# Design review: a minibinder for a TetR-like C-terminal domain

The target is a TetR-like C-terminal domain-containing protein from Bacillaceae.

Target sequence: MFEHVFLYAKFYKITIHSNVLPGFQNKICQVLKNLVLQDLTTKSGLLKNINPEIFSSYIAYAIFGLIVEWVNGNYSYTPAYMSEQLIGILSYTTFIT

Starting binder: PSPEERRAARRAAEVVRKKAHGEPQDEEEADEAIDEFLRRGFYLGESSPEIAREVDEILPELN

Backbone model:
């Protein structure tokens, strides 16, 4: 995920910073939501009493926010570091709920 | 890199270029090109530095 965004850094910088592609945010968030849903179907036993669609939407927008901040920060962190931070955030959130 | 991977990435870059320059294009085909690029990148994990450089050459300048 973050590797792809980093490799195509110029493409994502244009599409996120400018209104060149109206609705681009909706497209990328939908792709991210589908990825989270796909991952959830292999781990569904961990989300007792949580609607998968709502959870996937929540995570998708969180990931998109991280991508936007990373793009705005001119890709100051490595893709691996971004992935590690996301995993840590998700693990932390699980612990306090 | 596969010919399909190269075509999908280049089509997406061309959509962006045309939008940035106000060039007319088929909006349905443009939408499909962006969707395919995102799907290939996020779902299939396709990544090629060679193709990324080709895309950068097609894209408009940011400054």
């Amino acid at each position: 995920m973050f590797e792809h965004v980093f490799l195509y850094a110029k493409f994502y910088k244009i599409t996120i910073h400018s209104n060149v592609l109206p609705g681009f945010q909706n497209k990328i968030c939908q792709v991210l939501k589908n990825l989270v849903l796909q991952d959830l179907t292999t781990k569904s036993g961990l989300l007792k009493n949580i609607n998968p669609e709502i959870f996937s939407s929540y995570i998708a927008y969180a990931i998109f926010g991280l991508i936007v901040e990373w793009v705005n920060g001119n890709y100051s962190y490595t893709p691996a570091y971004m992935s590690e931070q996301l995993i840590g955030i998700l693990s932390y959130t699980t612990f306090i709920t | 890199p596969s010919p399909e991977e190269r075509r999908a990435a280049r089509r997406a870059a061309e959509v962006v270029r045309k939008k940035a320059h106000g060039e007319p294009q088929d909006e349905e085909e443009a939408d499909e090109a962006i969707d395919e690029f995102l799907r290939r990148g996020f779902y299939l994990g396709e990544s090629s530095p060679e193709i990324a450089r080709e895309v950068d050459e097609i894209l408009p300048e940011l400054n």

Every structure and effect reported here comes from computer modelling of the complex, and none is measured.

1. Consider Phe42 to Tyr with Leu59 to Gln. Phe42, in helix 2, nests among the target's Met1, His4, Val5, Tyr12, Ile28, Val31 and Leu32, while Leu59, in helix 3, meets target Lys10, Phe11 and Ile14. Predicted affinity drops sharply, and the starting binder remains the working design. The pose shifts, Tyr42 hydrogen-bonds to Tyr12 but leaves Val5 and Ile28, and Gln59 disengages. Both swaps add polarity to largely hydrophobic sites, a likely cost.

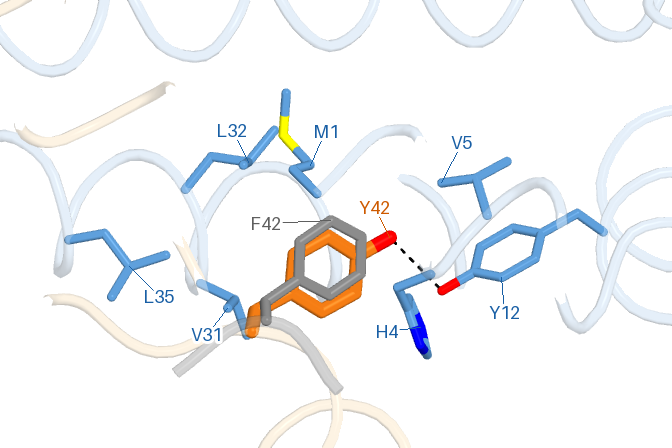
Phe42 to Tyr near target Val5, Tyr12 and Val31, with the old side chain gray, the new one orange and target residues blue. The close-ups each come from a single predicted structure, whose polar contacts are dashed; a bond that most other predictions lack is treated as absent in the text.

2. Gly41, which grazes target His4, goes to Leu, and the pocket-filling Phe42 goes to Ile. The model reports impaired binding, so neither is kept. Leu41 reaches target His4 and Tyr8, but Ile42 holds only Met1, Ile28 and Val31. A short, branched side chain probably cannot span the ring's pocket.

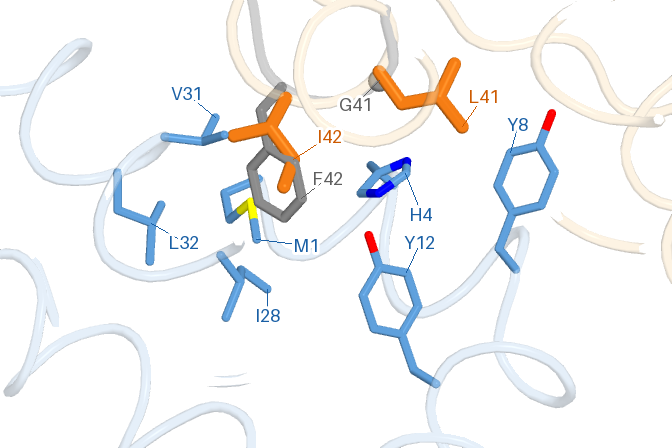
Gly41 to Leu and Phe42 to Ile near target His4, Tyr8 and Ile28.

3. Lys19 to Ala trims a helix 1 residue lying against target Val20, and Pro60 to Ala alters a tail residue on target Ile14. Predicted affinity exceeds that of the working design, and both swaps carry forward. Ala19 only brushes the target, but the backbones of Ala60 and binder Leu62 now hydrogen-bond to target Lys10, as Asp56 lets go of it. Removing proline may let the tail settle there, though neither swap is isolated.

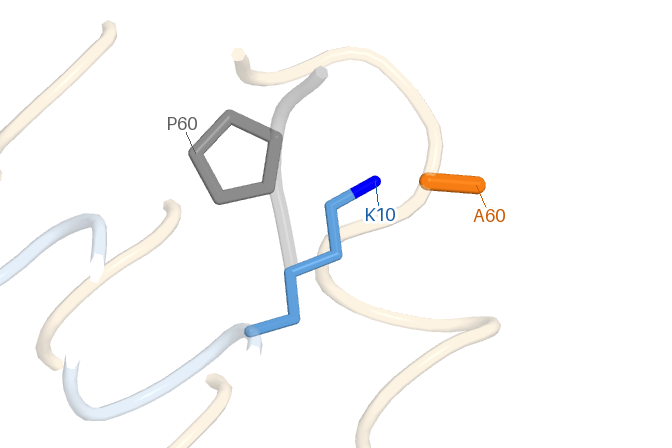
Pro60 to Ala beside target Lys10, with the old binder laid onto the new pose.

4. Asp31, salt-bridged to target Lys27 from helix 2, goes to Glu, and Phe42 again goes to Tyr in its pocket. If tested, this pair should come out behind the working design, which stands. Glu31 keeps the bridge, while Tyr42 again bonds to target Tyr12 and loses Val5 and Ile28. The hydroxyl seems a poor exchange for that packing.

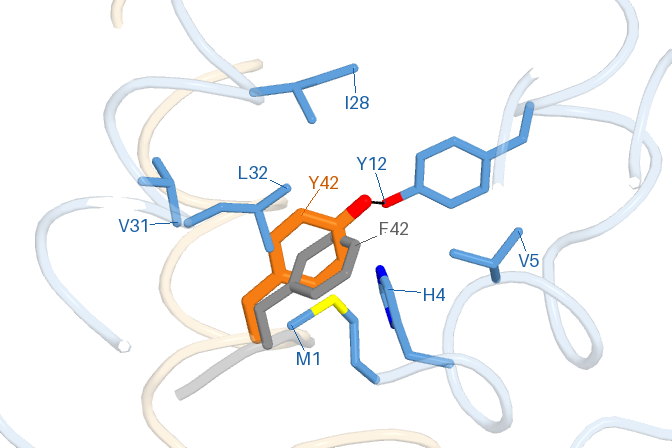
Phe42 to Tyr among target Val5, Tyr12, Ile28 and Val31.

5. Leu59 to Val and Leu62 to Asp replace residues that both cover target Ile14 and bond to Lys10 through their backbones. The predicted effect is unfavorable, and both are dropped. Val59 reaches only Ile14, Asp62 detaches, and the backbone bonds to Lys10 vanish. This patch appears to need longer nonpolar side chains.

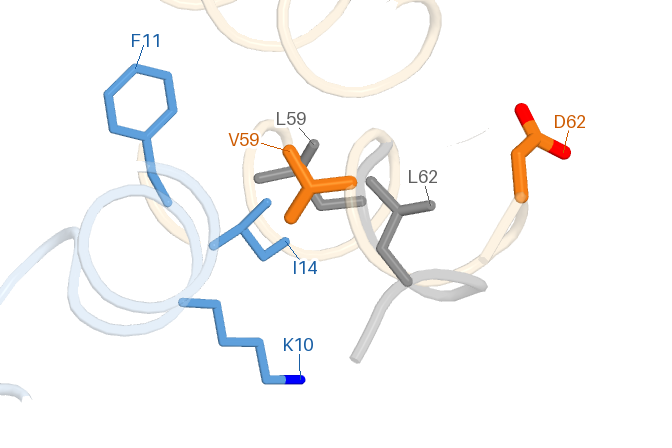
Leu59 to Val and Leu62 to Asp near target Lys10, Phe11 and Ile14.

6. Tyr43, in helix 2 against target Val31, Asn34 and Leu35, goes to Val. Ala52, in helix 3 against target Leu7 and Tyr8, goes to Phe. With these in place, the modelled binder badly underperforms the working design, which stays. Val43 barely reaches the target and lacks tyrosine's hydrogen bond to the Val31 backbone, while Phe52 finds no new partners. Lost reach at 43 or crowding at 52 could be responsible.

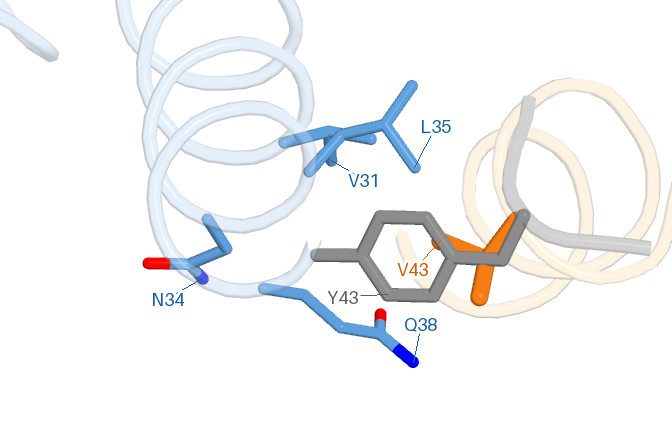
Tyr43 to Val near target Val31, Asn34, Leu35 and Gln38.

7. Consider Phe37 to Tyr, Pro49 to Lys, Leu59 to Phe and Ala60 to Ser. Phe37, in helix 2, sits among target His4, Tyr8, Phe11 and Tyr12; Pro49 touches Leu7; and the other two engage Lys10. Predicted affinity falls steeply, and none is kept. Tyr37, Lys49 and Phe59 retain their packing partners, but the backbone bonds to Lys10 go and binder Leu62 leaves Ile14. A dislodged tail may explain part of the loss.

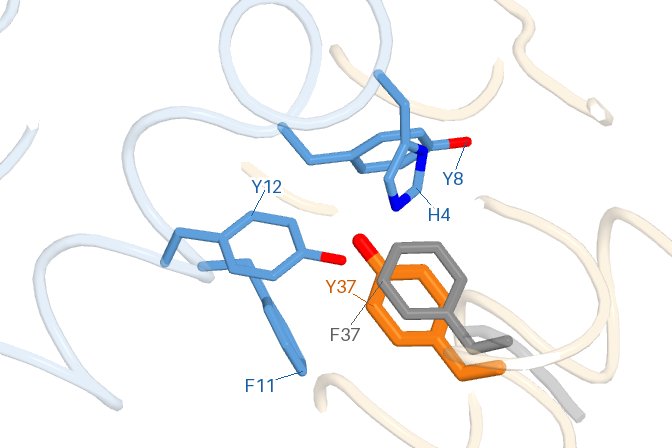
Phe37 to Tyr among target His4, Tyr8, Phe11 and Tyr12.

8. Pro3, which has no steady target contact, goes to Arg, and Tyr43, beside target Val31, Asn34 and Leu35, goes to Ile. The model reports improved binding, and both join the working design. Arg3 stays off the target, while Ile43 packs against Val31 and Leu35 without a hydrogen bond. Isoleucine plausibly suits this aliphatic pair and reaches where valine falls short, though Arg3 may contribute indirectly.

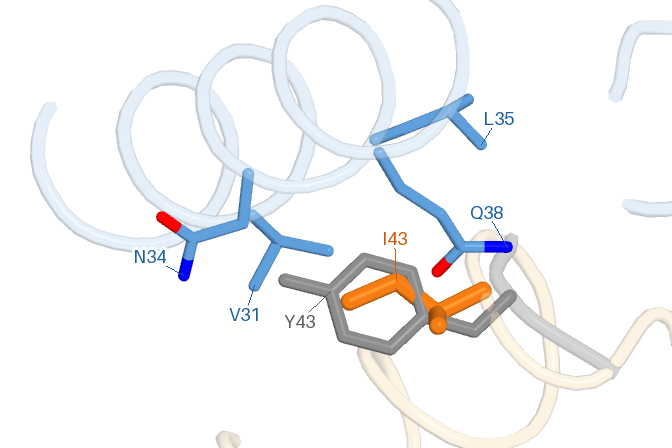
Tyr43 to Ile near target Val31, Asn34 and Leu35.

9. This trial combines Val16 to Leu, Asp35 to Glu, Leu38 to Ile and Val55 to Leu. On the target, Val16 touches Phe11, Ile14, Thr15 and Leu21; Asp35 grazes Val31; Leu38 lies among Tyr12, Phe24, Lys27, Ile28 and Val31; and Val55 meets Tyr8. Predicted affinity trails that of the working design, which is retained. Leu16 adds Val20, Glu35 reaches Lys27 and Leu55 keeps Tyr8, but Ile38 loses Tyr12. Altered branching at this central position may outweigh the gains.

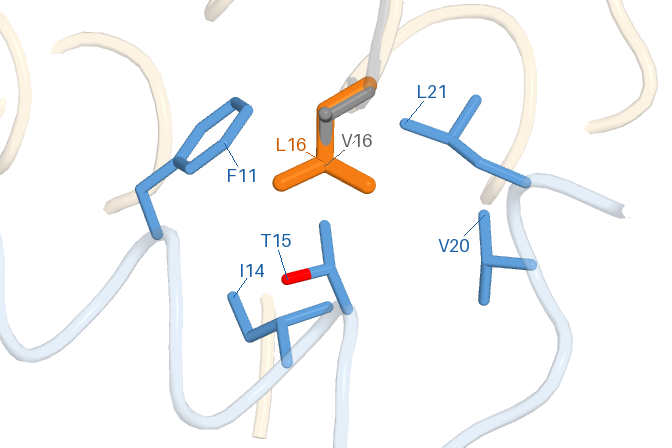
Val16 to Leu near target Phe11, Ile14, Val20 and Leu21.

10. The swaps are Ala12 to Thr, Asp31 to Lys, Phe42 to Arg and Leu62 to Ile, at residues facing target Phe11, Lys27, the hydrophobic pocket and Ile14, respectively. If tested, the variant should finish far behind the working design, so it is set aside. The model cannot place it with confidence, leaving no contacts to interpret. Likely liabilities are a positive charge opposite Lys27 and another in the pocket.

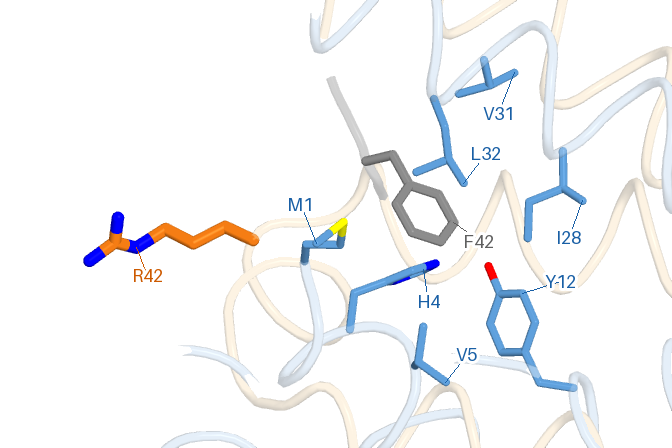
Phe42 to Arg near target Tyr12, Ile28 and Val31, with the variant laid onto the earlier design's pose.

11. Arg39, which skims target Val31, goes to Leu, and Phe42, whose pocket here includes target Ile67, goes to Met. The computed verdict is unfavorable, and neither stays. Leu39 makes no lasting contact, and Met42 gives up Met1, Val5, Leu32 and Ile67. Hydrophobicity without the ring's breadth appears insufficient.

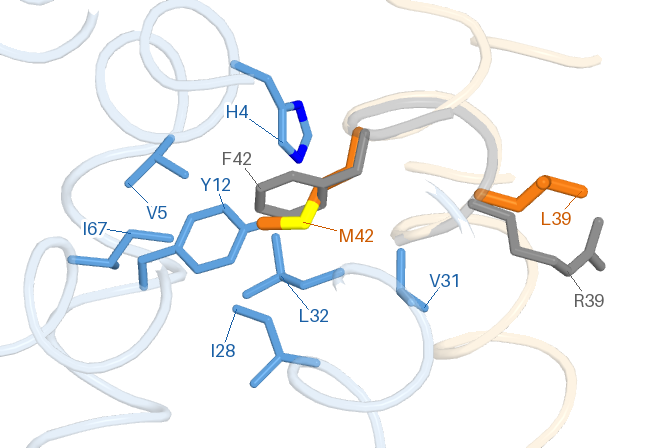
Phe42 to Met and Arg39 to Leu near target Val5, Tyr12, Val31 and Ile67.

12. Ile43 to Gly removes the side chain on target Val31 and Leu35, and Asp56 to Asn changes a helix 3 residue just touching target Lys10. With both in place, the binder is predicted to underperform the working design, which stands. Asn56 hydrogen-bonds to the backbones of Leu7 and Lys10, but binder residues 59 and 60 lose their Lys10 bonds, and Gly43 only grazes Leu35. The new bonds apparently do not repay these losses.

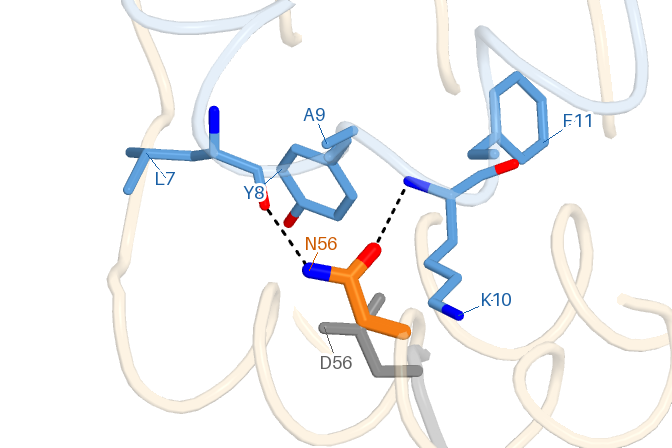
Asp56 to Asn near target Leu7, Tyr8 and Lys10.

13. Consider Val16 to Leu, on the target patch around Phe11 and Leu21, with Gln25 to Leu, in a loop off the interface. Predicted affinity is essentially unchanged, and the working design stays. Leu16 keeps valine's partners and Leu25 makes no steady contact. Position 16 seems to tolerate either residue, which suggests that the loss in trial 9 arises elsewhere.

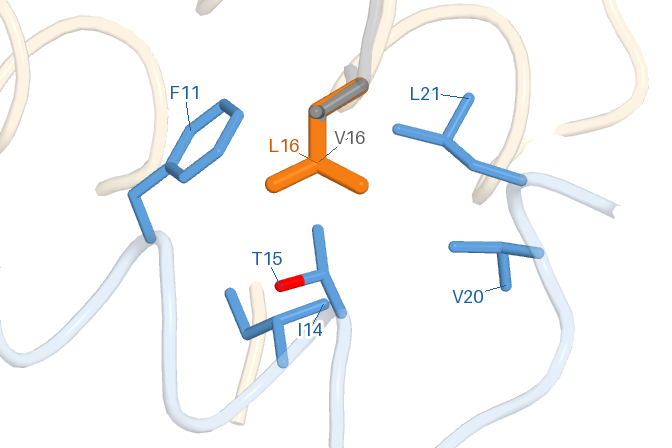
Val16 to Leu near target Phe11, Ile14, Thr15 and Leu21.

14. The swaps are Glu5 to Gln, Ile51 to Val, Leu59 to Met and Glu61 to Asp. Glu5 and Glu61 have no steady contacts, Ile51 brushes target Tyr8, and Leu59 covers target Lys10, Phe11 and Ile14. The model reports improved binding, and all four carry forward. Met59 keeps leucine's partners and backbone bond, and the others gain nothing. Flexible methionine may fit more comfortably, but the contacts do not explain the gain.

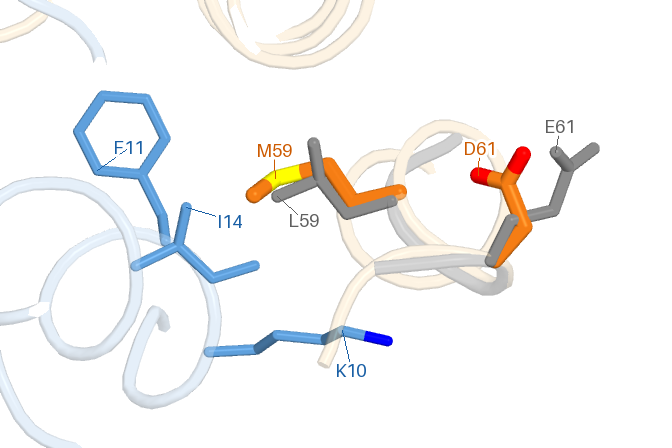
Leu59 to Met and Glu61 to Asp near target Lys10, Phe11 and Ile14.

15. This trial makes Ala9 to Leu, Phe37 to Val, Phe42 to Ser and Asn63 to Arg. Ala9 skims target Tyr8, Asn63 skims Lys13 and Ile14, and both rings rest on His4 and Tyr12. Predicted affinity falls far short of the working design's, and nothing is kept. Leu9 packs on Tyr8 and Arg63 stays peripheral, but Val37 disengages and Ser42 makes only a backbone bond to His4. Losing both rings probably hollows out the interface.

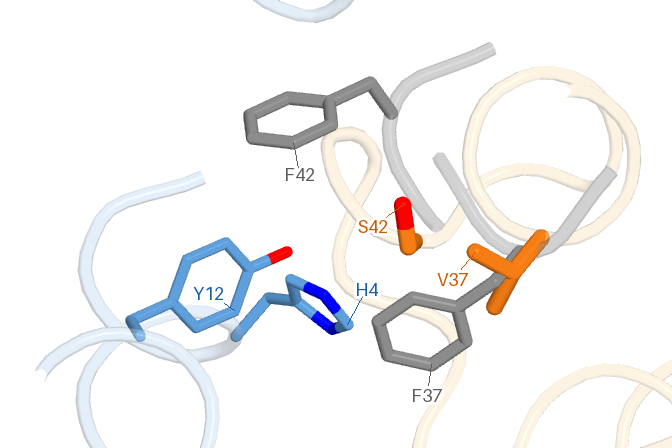
Phe37 to Val and Phe42 to Ser near target His4 and Tyr12, with the old binder laid onto the new pose.

16. Phe37, within the target's aromatic cluster, goes to Tyr, and Glu46, a loop residue grazing target His4, goes to Val. If tested, the pair should lag behind the working design, which is retained. Tyr37 keeps the same neighbors, and Val46 loses touch. An unpaired hydroxyl could be costly, but the contacts show no clear cause.

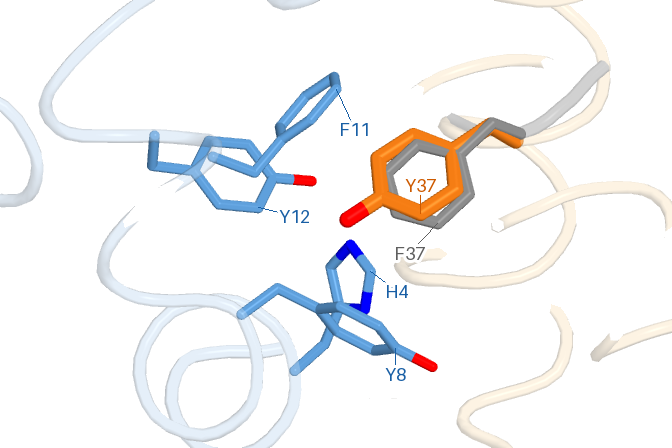
Phe37 to Tyr beside target His4, Tyr8, Phe11 and Tyr12.

17. Phe37 to Tyr, in the same cluster, now comes with Leu62 to Ile, at target Lys10 and Ile14. The prediction is unfavorable, and both are dropped. Each keeps its contacts, though binder Ala60 loses its Lys10 bond. Tyr37 recurs in three losing trials, which casts suspicion on the hydroxyl without isolating it.

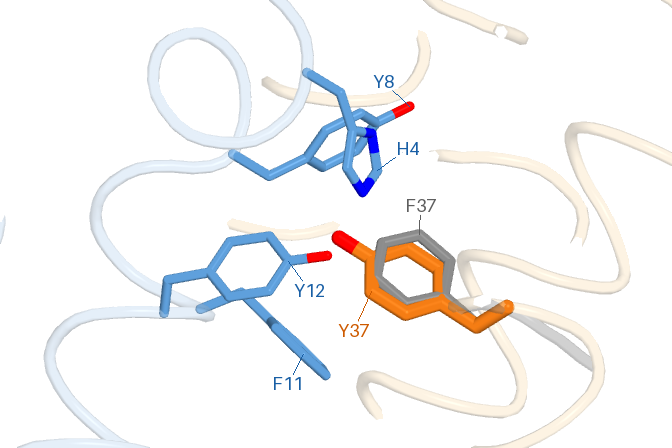
Phe37 to Tyr against target His4, Tyr8, Phe11 and Tyr12.

18. The swaps are Asp31 to Glu, Ala52 to Leu, Asp56 to Gly and Leu62 to Val. On the target, Asp31 pairs with Lys27, Ala52 sits against Leu7 and Tyr8, Asp56 grazes Lys10, and Leu62 holds Lys10 and Ile14. With these in place, the modelled binder greatly underperforms the working design. Glu31 keeps its bridge, but the pose shifts: Leu52 and Gly56 end up barely touching target Asp39, and Val62 detaches. Bulk at 52 and helix-weakening glycine may displace helix 3.

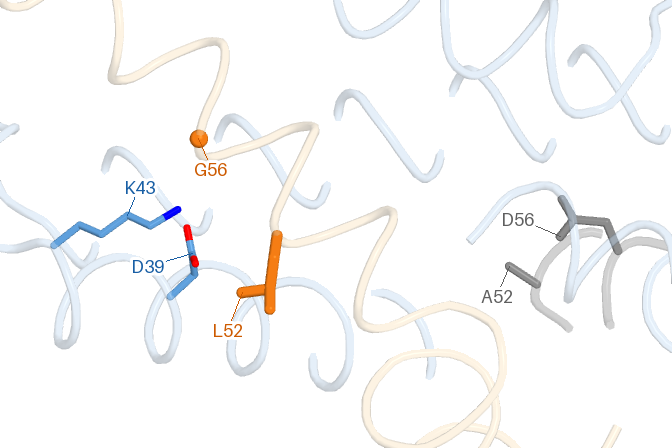
Ala52 to Leu and Asp56 to Gly near target Asp39 and Lys43, with the old binder laid onto the new pose.

The best design is that of trial 14, which also carries the swaps from trials 3 and 8. It is predicted to bind far better than the starting binder, with a confidently modelled interface.

Final binder: PSREQRRAARRAAEVVRKAAHGEPQDEEEADEAIDEFLRRGFILGESSPEVAREVDEIMADLN

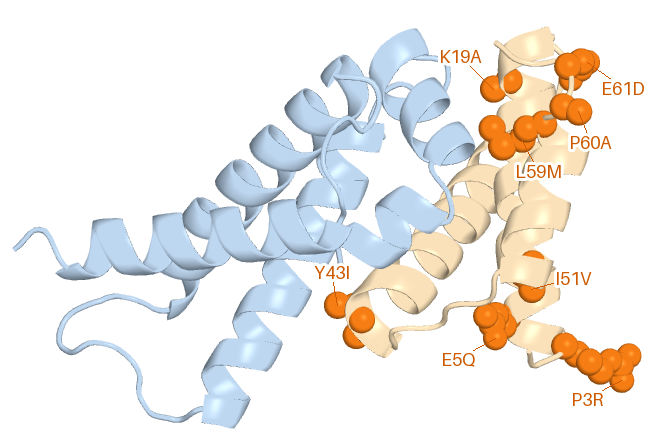
The final complex, with the target pale blue, the binder pale orange and side chains that differ from the start as orange spheres.

The predictions favor a hydrophobic core on binder helix 2: Phe37 in the target's His4, Tyr8, Phe11 and Tyr12 cluster, Leu38 between Tyr12 and Val31, and Phe42 in the pocket lined by Val5, Ile28 and Leu32. Every variant altering one of these fares worse, although always alongside other swaps. Around them, binder Ile34 covers target Leu21 and Phe24, Ile43 covers Val31 and Leu35, and an acid at 31 pairs with Lys27.

Elsewhere, the models favor Val or Leu at binder position 16, a small residue at 52, Met at 59, and a tail whose Ala60 and Leu62 offer their backbones to target Lys10. They argue against polar or smaller residues at 37 and 42, very short ones at 43, a positive charge at 31, and swaps that pull the tail off target Lys10 and Ile14.